# An antibody Fv against chloroplast translation initiation factor IF-1

The binder covers a stretch of strands and neighbouring loops on plant chloroplast IF-1, a surface that mixes aromatic and aliphatic side chains with polar groups.

Target: MTTNKKENFKQNGLKLKGVVKQCLSNGMFYVKLENNFQVLAHLSGKIRRNSIRILLGDNVIVELSPYDLSRGRILYRLNQKKK

Starting heavy and light chains: VH: QVQLQESGPGLVKPSETLSLTCTVSGGSVSAKDSIWGWIRQPPGKGLEWIGSIVPSEYAYYNPSLKSRVTISVDTSKNQFSLKMNSMTAADTAVYYCARHLIRVDYGDGGDSYNFIAYWGQGTLVTVSS VL: QSALTQPPSVSGAPGQRVAISCTGSSANIGGGYAVHWYQQLPRTAPKLLIYGKSKRASGVPDRFSGSQSGTSASLVITGLQPEDEADYFCQSADSKLESRVFGTGTKVTVL

Predicted structure:
Amino acid sequence: MTTNKKENFKQNGLKLKGVVKQCLSNGMFYVKLENNFQVLAHLSGKIRRNSIRILLGDNVIVELSPYDLSRGRILYRLNQKKK
Amino acid sequence: QVQLQESGPGLVKPSETLSLTCTVSGGSVSAKDSIWGWIRQPPGKGLEWIGSIVPSEYAYYNPSLKSRVTISVDTSKNQFSLKMNSMTAADTAVYYCARHLIRVDYGDGGDSYNFIAYWGQGTLVTVSS
Amino acid sequence: QSALTQPPSVSGAPGQRVAISCTGSSANIGGGYAVHWYQQLPRTAPKLLIYGKSKRASGVPDRFSGSQSGTSASLVITGLQPEDEADYFCQSADSKLESRVFGTGTKVTVL
Repeated sequence: MTTNKKENFKQNGLKLKGVVKQCLSNGMFYVKLENNFQVLAHLSGKIRRNSIRILLGDNVIVELSPYDLSRGRILYRLNQKKK
Repeated sequence: QVQLQESGPGLVKPSETLSLTCTVSGGSVSAKDSIWGWIRQPPGKGLEWIGSIVPSEYAYYNPSLKSRVTISVDTSKNQFSLKMNSMTAADTAVYYCARHLIRVDYGDGGDSYNFIAYWGQGTLVTVSS
Repeated sequence: QSALTQPPSVSGAPGQRVAISCTGSSANIGGGYAVHWYQQLPRTAPKLLIYGKSKRASGVPDRFSGSQSGTSASLVITGLQPEDEADYFCQSADSKLESRVFGTGTKVTVL
């Protein structure tokens, strides 16, 4: 499998819930996190491989980069059924 | 404005543990958007990031130091601290506490920045045999 | 080997222009991590000078400017003043080292 091994995210990043505030033309997203951080996030390889579409307003889990907390990756799209 | 002040011993014996405290004023150490860090500078040399902590007490460390460093928060005293085990002469440095900020630059390509906005005055720690 | 390399020193007379390079790699500057610059006056703590490639911190004169392209960044001081004599450090994130990284530092001497 060709992977995102060139992604330099390591294990053990802080994972936070957030809301997608903007979808960018380069496949990046601005996400407002529950701790009031706003970060620039890309999709994880798992999301891309499963063709999961991330849209404005989606609830997501973002893993933050430990060496740049303004950057993260979207790990999951959250299920909104209970609202 | 947030202000930061380091405190702790100026002299540590080899193999002992360094404990430093940073007192935060003008803001809360536990504010959700807070990122607190430690950086050091050996005399006459460059800067080295030691680690940073966010309010959930989730800490990130420089991998080269991770095995002997702990950063923690004391909300009752509005402080955060650094503990570094097994000190050697190579650890002699000025130690700075710091606050990082995040800024987002809205635009076509998207951009975001994580930088050190505020530095403490620094405290010299000498490791002397 | 340092992840971000700067010249050890640069010098200029009052009123002149000096430039400080910060040379990185695809793991840091070339990976899209912005460069920030800190000024350290003699025997003082560093202070933020430039963040986010080119944005001046509050109170920083417009004779300081930053730029970034490819795997490198530059800090330019125009109209050099005696109070600009200091050490200057660039800083970025590095995905290979999994760390925040500082440049090697540049001493600016005003002649």

Structures and outcomes are computed rather than measured, with each effect judged by comparing modelled interfaces. Numbering is sequential along each chain, and binder residues are marked heavy or light. Each variant is made from the reference, the best design so far, and compared with it.

## Heavy CDR3 and CDR2

What follows from swapping heavy tyrosine 106 to valine, heavy asparagine 114 to serine and light aspartate 94 to glutamate?

Prediction: Predicted affinity decreases sharply, and no reliable pose emerges. In the reference, heavy Tyr106 rests against target Tyr30 and hydrogen-bonds to target Gln38, heavy Asn114 bonds to the target's Leu69 backbone, and light Asp94 grazes target Tyr67. The shorter heavy side chains may fall short of these partners, though no swap is isolated.

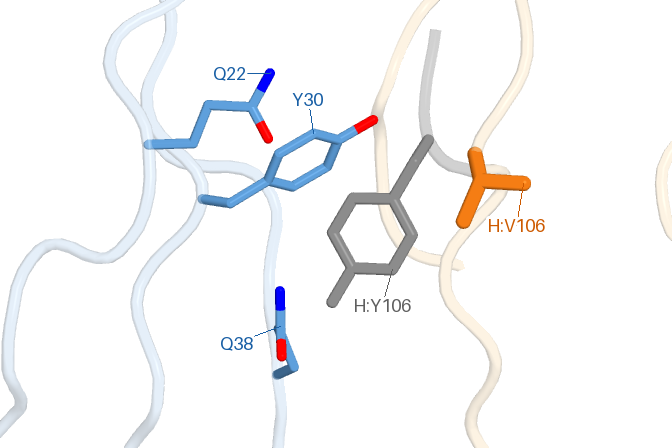
Heavy tyrosine 106 to valine, overlaid on the reference pose near target Tyr30 and Gln38, with the old side chain gray, the new orange and the target blue. The close-ups each come from a single predicted structure, whose polar contacts are dashed; only those that persist from model to model count as bonds in the text.

What about heavy aspartate 108 to proline?

Prediction: Predicted affinity holds steady. The aspartate only brushes target Ser25, and proline makes no lasting contact. Heavy Gly109 loses its backbone hydrogen bond to target Asn26, apparently at little cost.

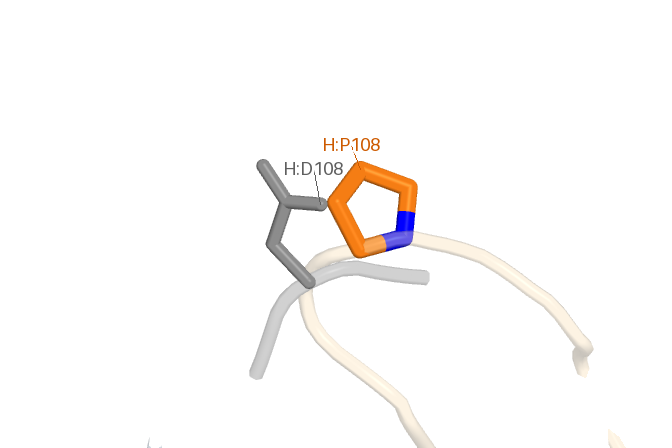
Heavy aspartate 108 to proline, with no target residue close enough to draw.

How do heavy tyrosine 60 to lysine, heavy glycine 107 to valine and light serine 99 to methionine fare?

Prediction: There is a large decrease in predicted affinity, with no dependable pose. Heavy Tyr60 lies against target Pro66 and Leu69 and bonds to the target's Leu14 backbone, while the other two positions hardly meet the target. A charge may suit that nonpolar patch poorly, but any of the swaps could contribute.

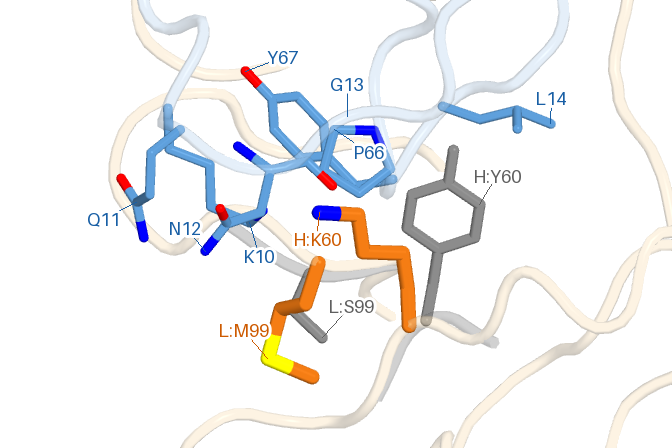
Heavy tyrosine 60 to lysine and light serine 99 to methionine, overlaid on the reference pose near target Leu14, Pro66 and Tyr67.

What does heavy tyrosine 58 to asparagine do?

Prediction: Predicted affinity is about the same. The tyrosine covers target Asn12, Gly13 and Leu14 and bonds to the Asn12 backbone. Asparagine keeps only the Leu14 contact, and heavy Gly109 again loses its bond, so the ring seems dispensable.

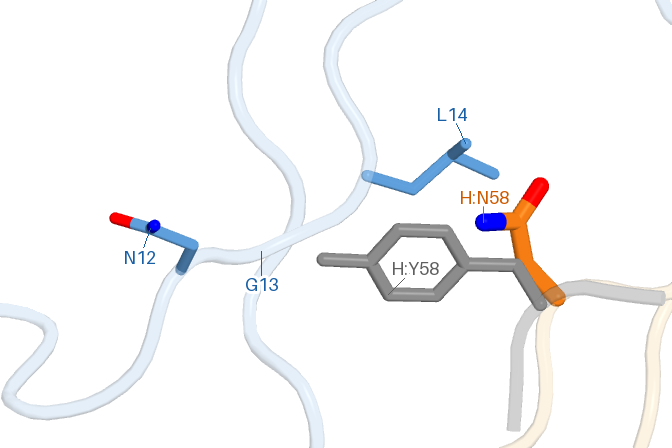
Heavy tyrosine 58 to asparagine, beside target Asn12, Gly13 and Leu14.

What comes of heavy tyrosine 60 to phenylalanine, heavy serine 112 to aspartate and light serine 95 to threonine?

Prediction: Predicted affinity decreases steeply, and the pose is uncertain. Phenylalanine lacks the hydroxyl that bonds to target Leu14. Aspartate brings a charge where heavy Ser112 bonds to target Ser70 and Arg71, and threonine adds bulk against target Tyr67. Their effects cannot be separated.

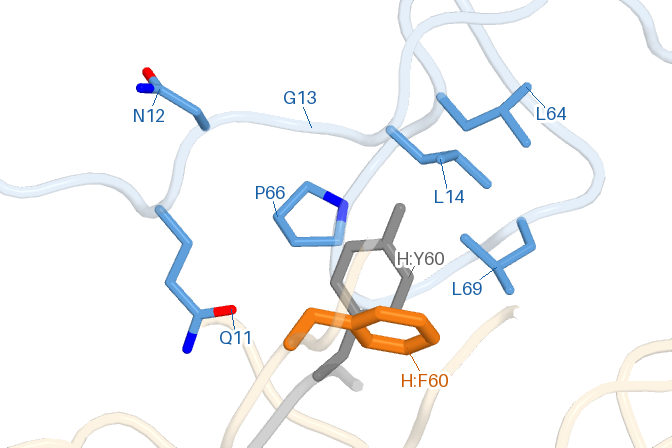
Heavy tyrosine 60 to phenylalanine, near target Leu14, Pro66 and Leu69.

## The light loops, heavy CDR1 and heavy CDR3

What happens with light serine 99 to alanine?

Prediction: Predicted affinity increases, making this variant the reference. Both side chains merely graze target Tyr67. Elsewhere, heavy Tyr61 gains a backbone hydrogen bond to target Gln11, and heavy Lys66 settles against that same residue, so the benefit may be indirect.

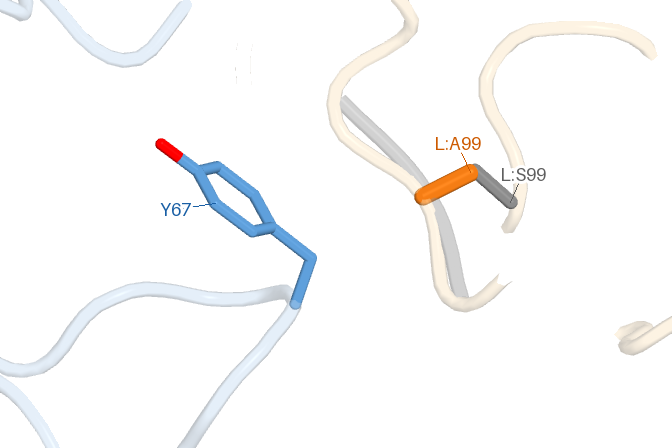
Light serine 99 to alanine, beside target Tyr67.

And heavy valine 29 to serine?

Prediction: Predicted affinity decreases. Neither residue keeps contact with the target, so the contacts offer no explanation. Valine may help support the shape of heavy CDR1.

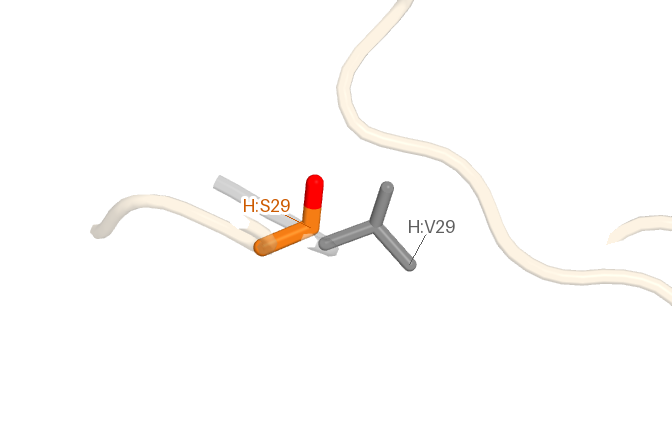
Heavy valine 29 to serine, with no target residue within drawing range.

Where do heavy asparagine 114 to arginine, light tyrosine 33 to serine and light serine 95 to glycine lead?

Prediction: The decrease in predicted affinity is large, and no trustworthy pose forms. Light Tyr33 leans on target Tyr67 and Asp68, and light Ser95 also meets target Tyr67. Trimming both probably removes packing, while arginine may crowd the spot where heavy Asn114 bonds to target Leu69.

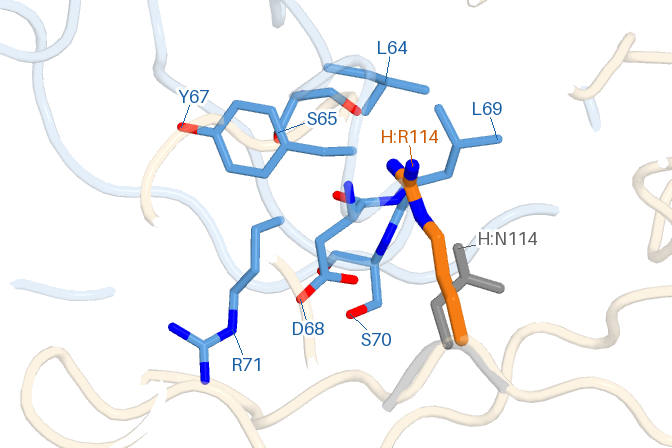
Heavy asparagine 114 to arginine, overlaid on the reference pose near target Asp68, Leu69 and Ser70.

What is the effect of heavy isoleucine 102 to valine, heavy tyrosine 113 to glycine and light alanine 99 to leucine?

Prediction: Little changes in predicted affinity, and the reference stays. Heavy Val102 keeps target Leu69 and Ser70 but loses Phe37. Heavy Gly113 gains a backbone bond to target Ser70 as heavy Ser112 loses one of its bonds there. Heavy Val104 picks up target Val39, and light Leu99 remains peripheral. Gains and losses may cancel.

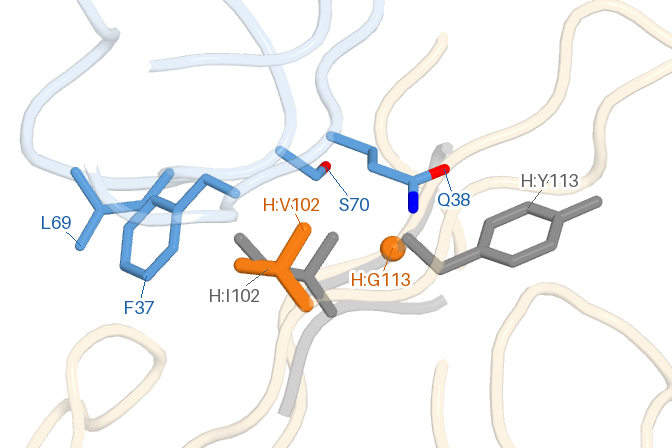
Heavy isoleucine 102 to valine and heavy tyrosine 113 to glycine, near target Phe37, Leu69 and Ser70.

## Around the target's Pro66 to Ser70 loop

What do heavy glycine 109 to arginine, heavy asparagine 114 to glutamate and light glycine 31 to alanine bring?

Prediction: An increase in predicted affinity carries all three swaps into the reference. Heavy Glu114 keeps the bond to the target's Leu69 backbone, despite sitting near the like charge of target Asp68. Heavy Arg109 only skims target Leu24 and Asn26, giving up glycine's bond, and light Ala31 makes no steady contact. A new bond from light Arg100 to the target's Pro66 backbone may help, but no single swap can be credited.

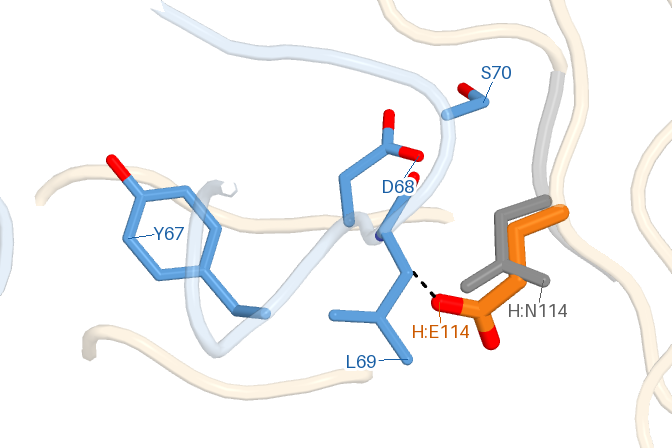
Heavy asparagine 114 to glutamate, beside target Asp68 and Leu69.

What if heavy tyrosine 58 to phenylalanine joins heavy tyrosine 113 to aspartate and heavy glutamate 114 to serine?

Prediction: Predicted affinity decreases greatly. Heavy Phe58 and Ser114 lose the bonds to the target's Asn12 and Leu69 backbone, while heavy position 113 stays marginal. Heavy Asp111 loses its salt bridge to target Arg71, and light Arg100 lets go of target Pro66 and Tyr67. Since asparagine is tolerated at heavy 58, the CDR3 swaps are the likelier cause.

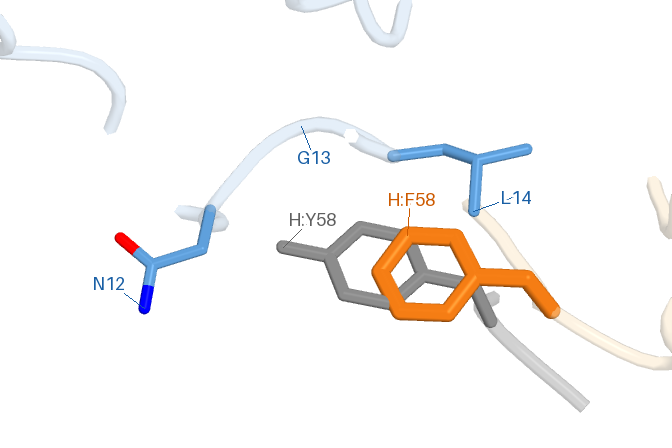
Heavy tyrosine 58 to phenylalanine, beside target Asn12, Gly13 and Leu14.

How about heavy serine 112 to proline, heavy glutamate 114 to asparagine and light glutamate 98 to glycine?

Prediction: Here predicted affinity decreases, and the pose shifts. Heavy Pro112 trades hydrogen bonds for packing against target Tyr30, Gln38, Val39, Leu40 and Ser70, while heavy Asn114 retains the bond to target Leu69. Light Gly98 gives up packing on target Phe9 and Tyr67. Heavy residues 104 to 106 lose their hold on target Tyr30, and new bonds from heavy 109 to 111 apparently do not compensate.

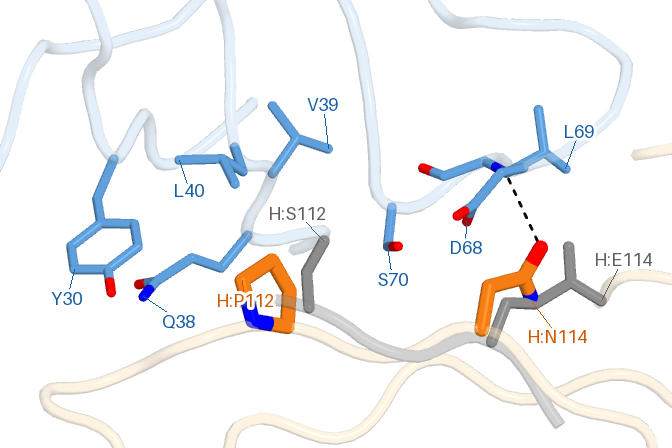
Heavy serine 112 to proline and heavy glutamate 114 to asparagine, near target Tyr30, Leu40, Leu69 and Ser70.

## The target's Leu14 and Tyr30 strands

What results from heavy glutamate 57 to leucine, heavy tyrosine 58 to arginine and heavy tyrosine 60 to phenylalanine?

Prediction: Predicted affinity increases, and this variant becomes the reference. Where glutamate has no steady partner, heavy Leu57 nestles against target Leu14, Leu16 and Asn35. Heavy Arg58 bonds to the target's Asn12 and Gly13 backbone. Heavy Phe60 packs against target Leu14, Pro66 and Leu69, so the hydroxyl is not essential here. Heavy Asp33 gains a backbone bond to target Asn35, while heavy Ser112 loses its bond to target Arg71. Fuller burial of the target's leucines plausibly helps, though the swaps act together.

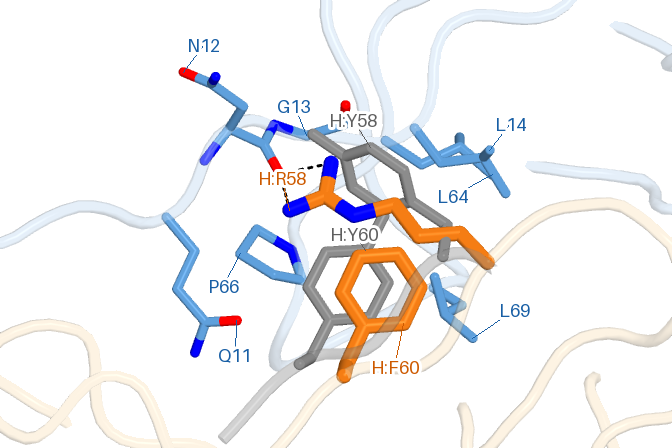
Heavy tyrosine 58 to arginine and heavy tyrosine 60 to phenylalanine, near target Asn12, Gly13, Leu14 and Pro66.

What does heavy aspartate 105 to serine yield?

Prediction: Predicted affinity is essentially unchanged. Both residues bond to target Tyr30 through their own backbone, which probably makes the side chain secondary.

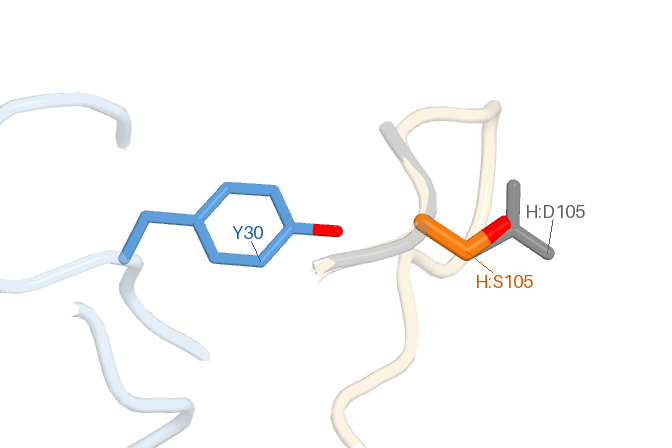
Heavy aspartate 105 to serine, beside target Tyr30.

How do heavy tyrosine 106 to asparagine, heavy serine 112 to threonine and heavy glutamate 114 to methionine compare?

Prediction: Together they decrease predicted affinity. Heavy Asn106 hardly reaches target Tyr30 and loses the bond to target Gln38. Heavy Met114 packs against target Asp68 and Leu69 without the backbone bond, and light Arg100 switches its bond from target Pro66 to Tyr67. Heavy Thr112 adds packing on target Tyr30, Val39 and Leu40, seemingly too little to offset the losses.

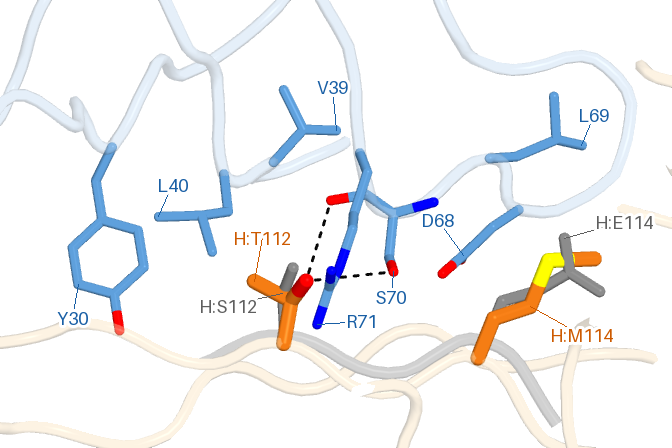
Heavy serine 112 to threonine and heavy glutamate 114 to methionine, near target Tyr30, Leu40, Asp68 and Leu69.

## The whole interface

The best design carries heavy Leu57, Arg58, Phe60, Arg109 and Glu114 with light Ala31 and Ala99. Its predicted affinity is far above that of the starting design, and its modelled interface is confident.

Final heavy and light chains: VH: QVQLQESGPGLVKPSETLSLTCTVSGGSVSAKDSIWGWIRQPPGKGLEWIGSIVPSLRAFYNPSLKSRVTISVDTSKNQFSLKMNSMTAADTAVYYCARHLIRVDYGDRGDSYEFIAYWGQGTLVTVSS VL: QSALTQPPSVSGAPGQRVAISCTGSSANIGAGYAVHWYQQLPRTAPKLLIYGKSKRASGVPDRFSGSQSGTSASLVITGLQPEDEADYFCQSADSKLEARVFGTGTKVTVL

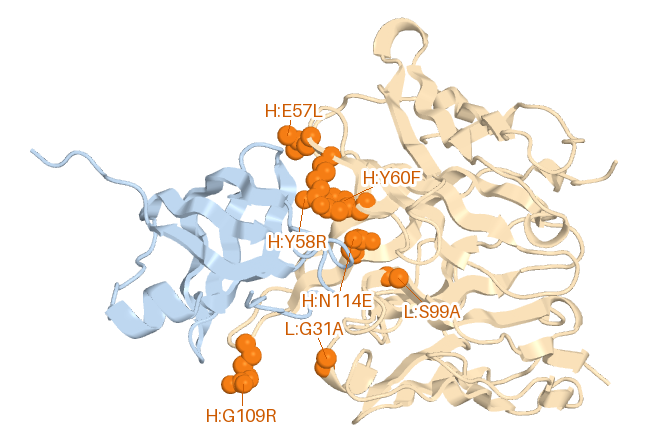
The final complex, with the target pale blue, the binder pale orange and side chains that differ from the start as orange spheres.

The predictions favor nonpolar cover for target Leu14, Leu16, Phe37 and Leu69, supplied by heavy Ile35, Val54, Leu57, Phe60 and Ile102. They also favor aromatic rings at heavy 106, against target Tyr30, and light 33, against target Tyr67. The preferred polar contacts are heavy Asp111 paired with target Arg71, a small serine at heavy 112 bonding to target Ser70, and side chains at heavy 114 and light 100 that reach the target's Leu69 and Pro66 backbone. Heavy 58, 105 and 108 tolerate some change.

They disfavor serine at heavy 29. With less certainty, because these swaps come in groups, they also disfavor lysine at heavy 60, serine, arginine or methionine at heavy 114, and smaller side chains at heavy 106 or at the light positions that pack against target Tyr67.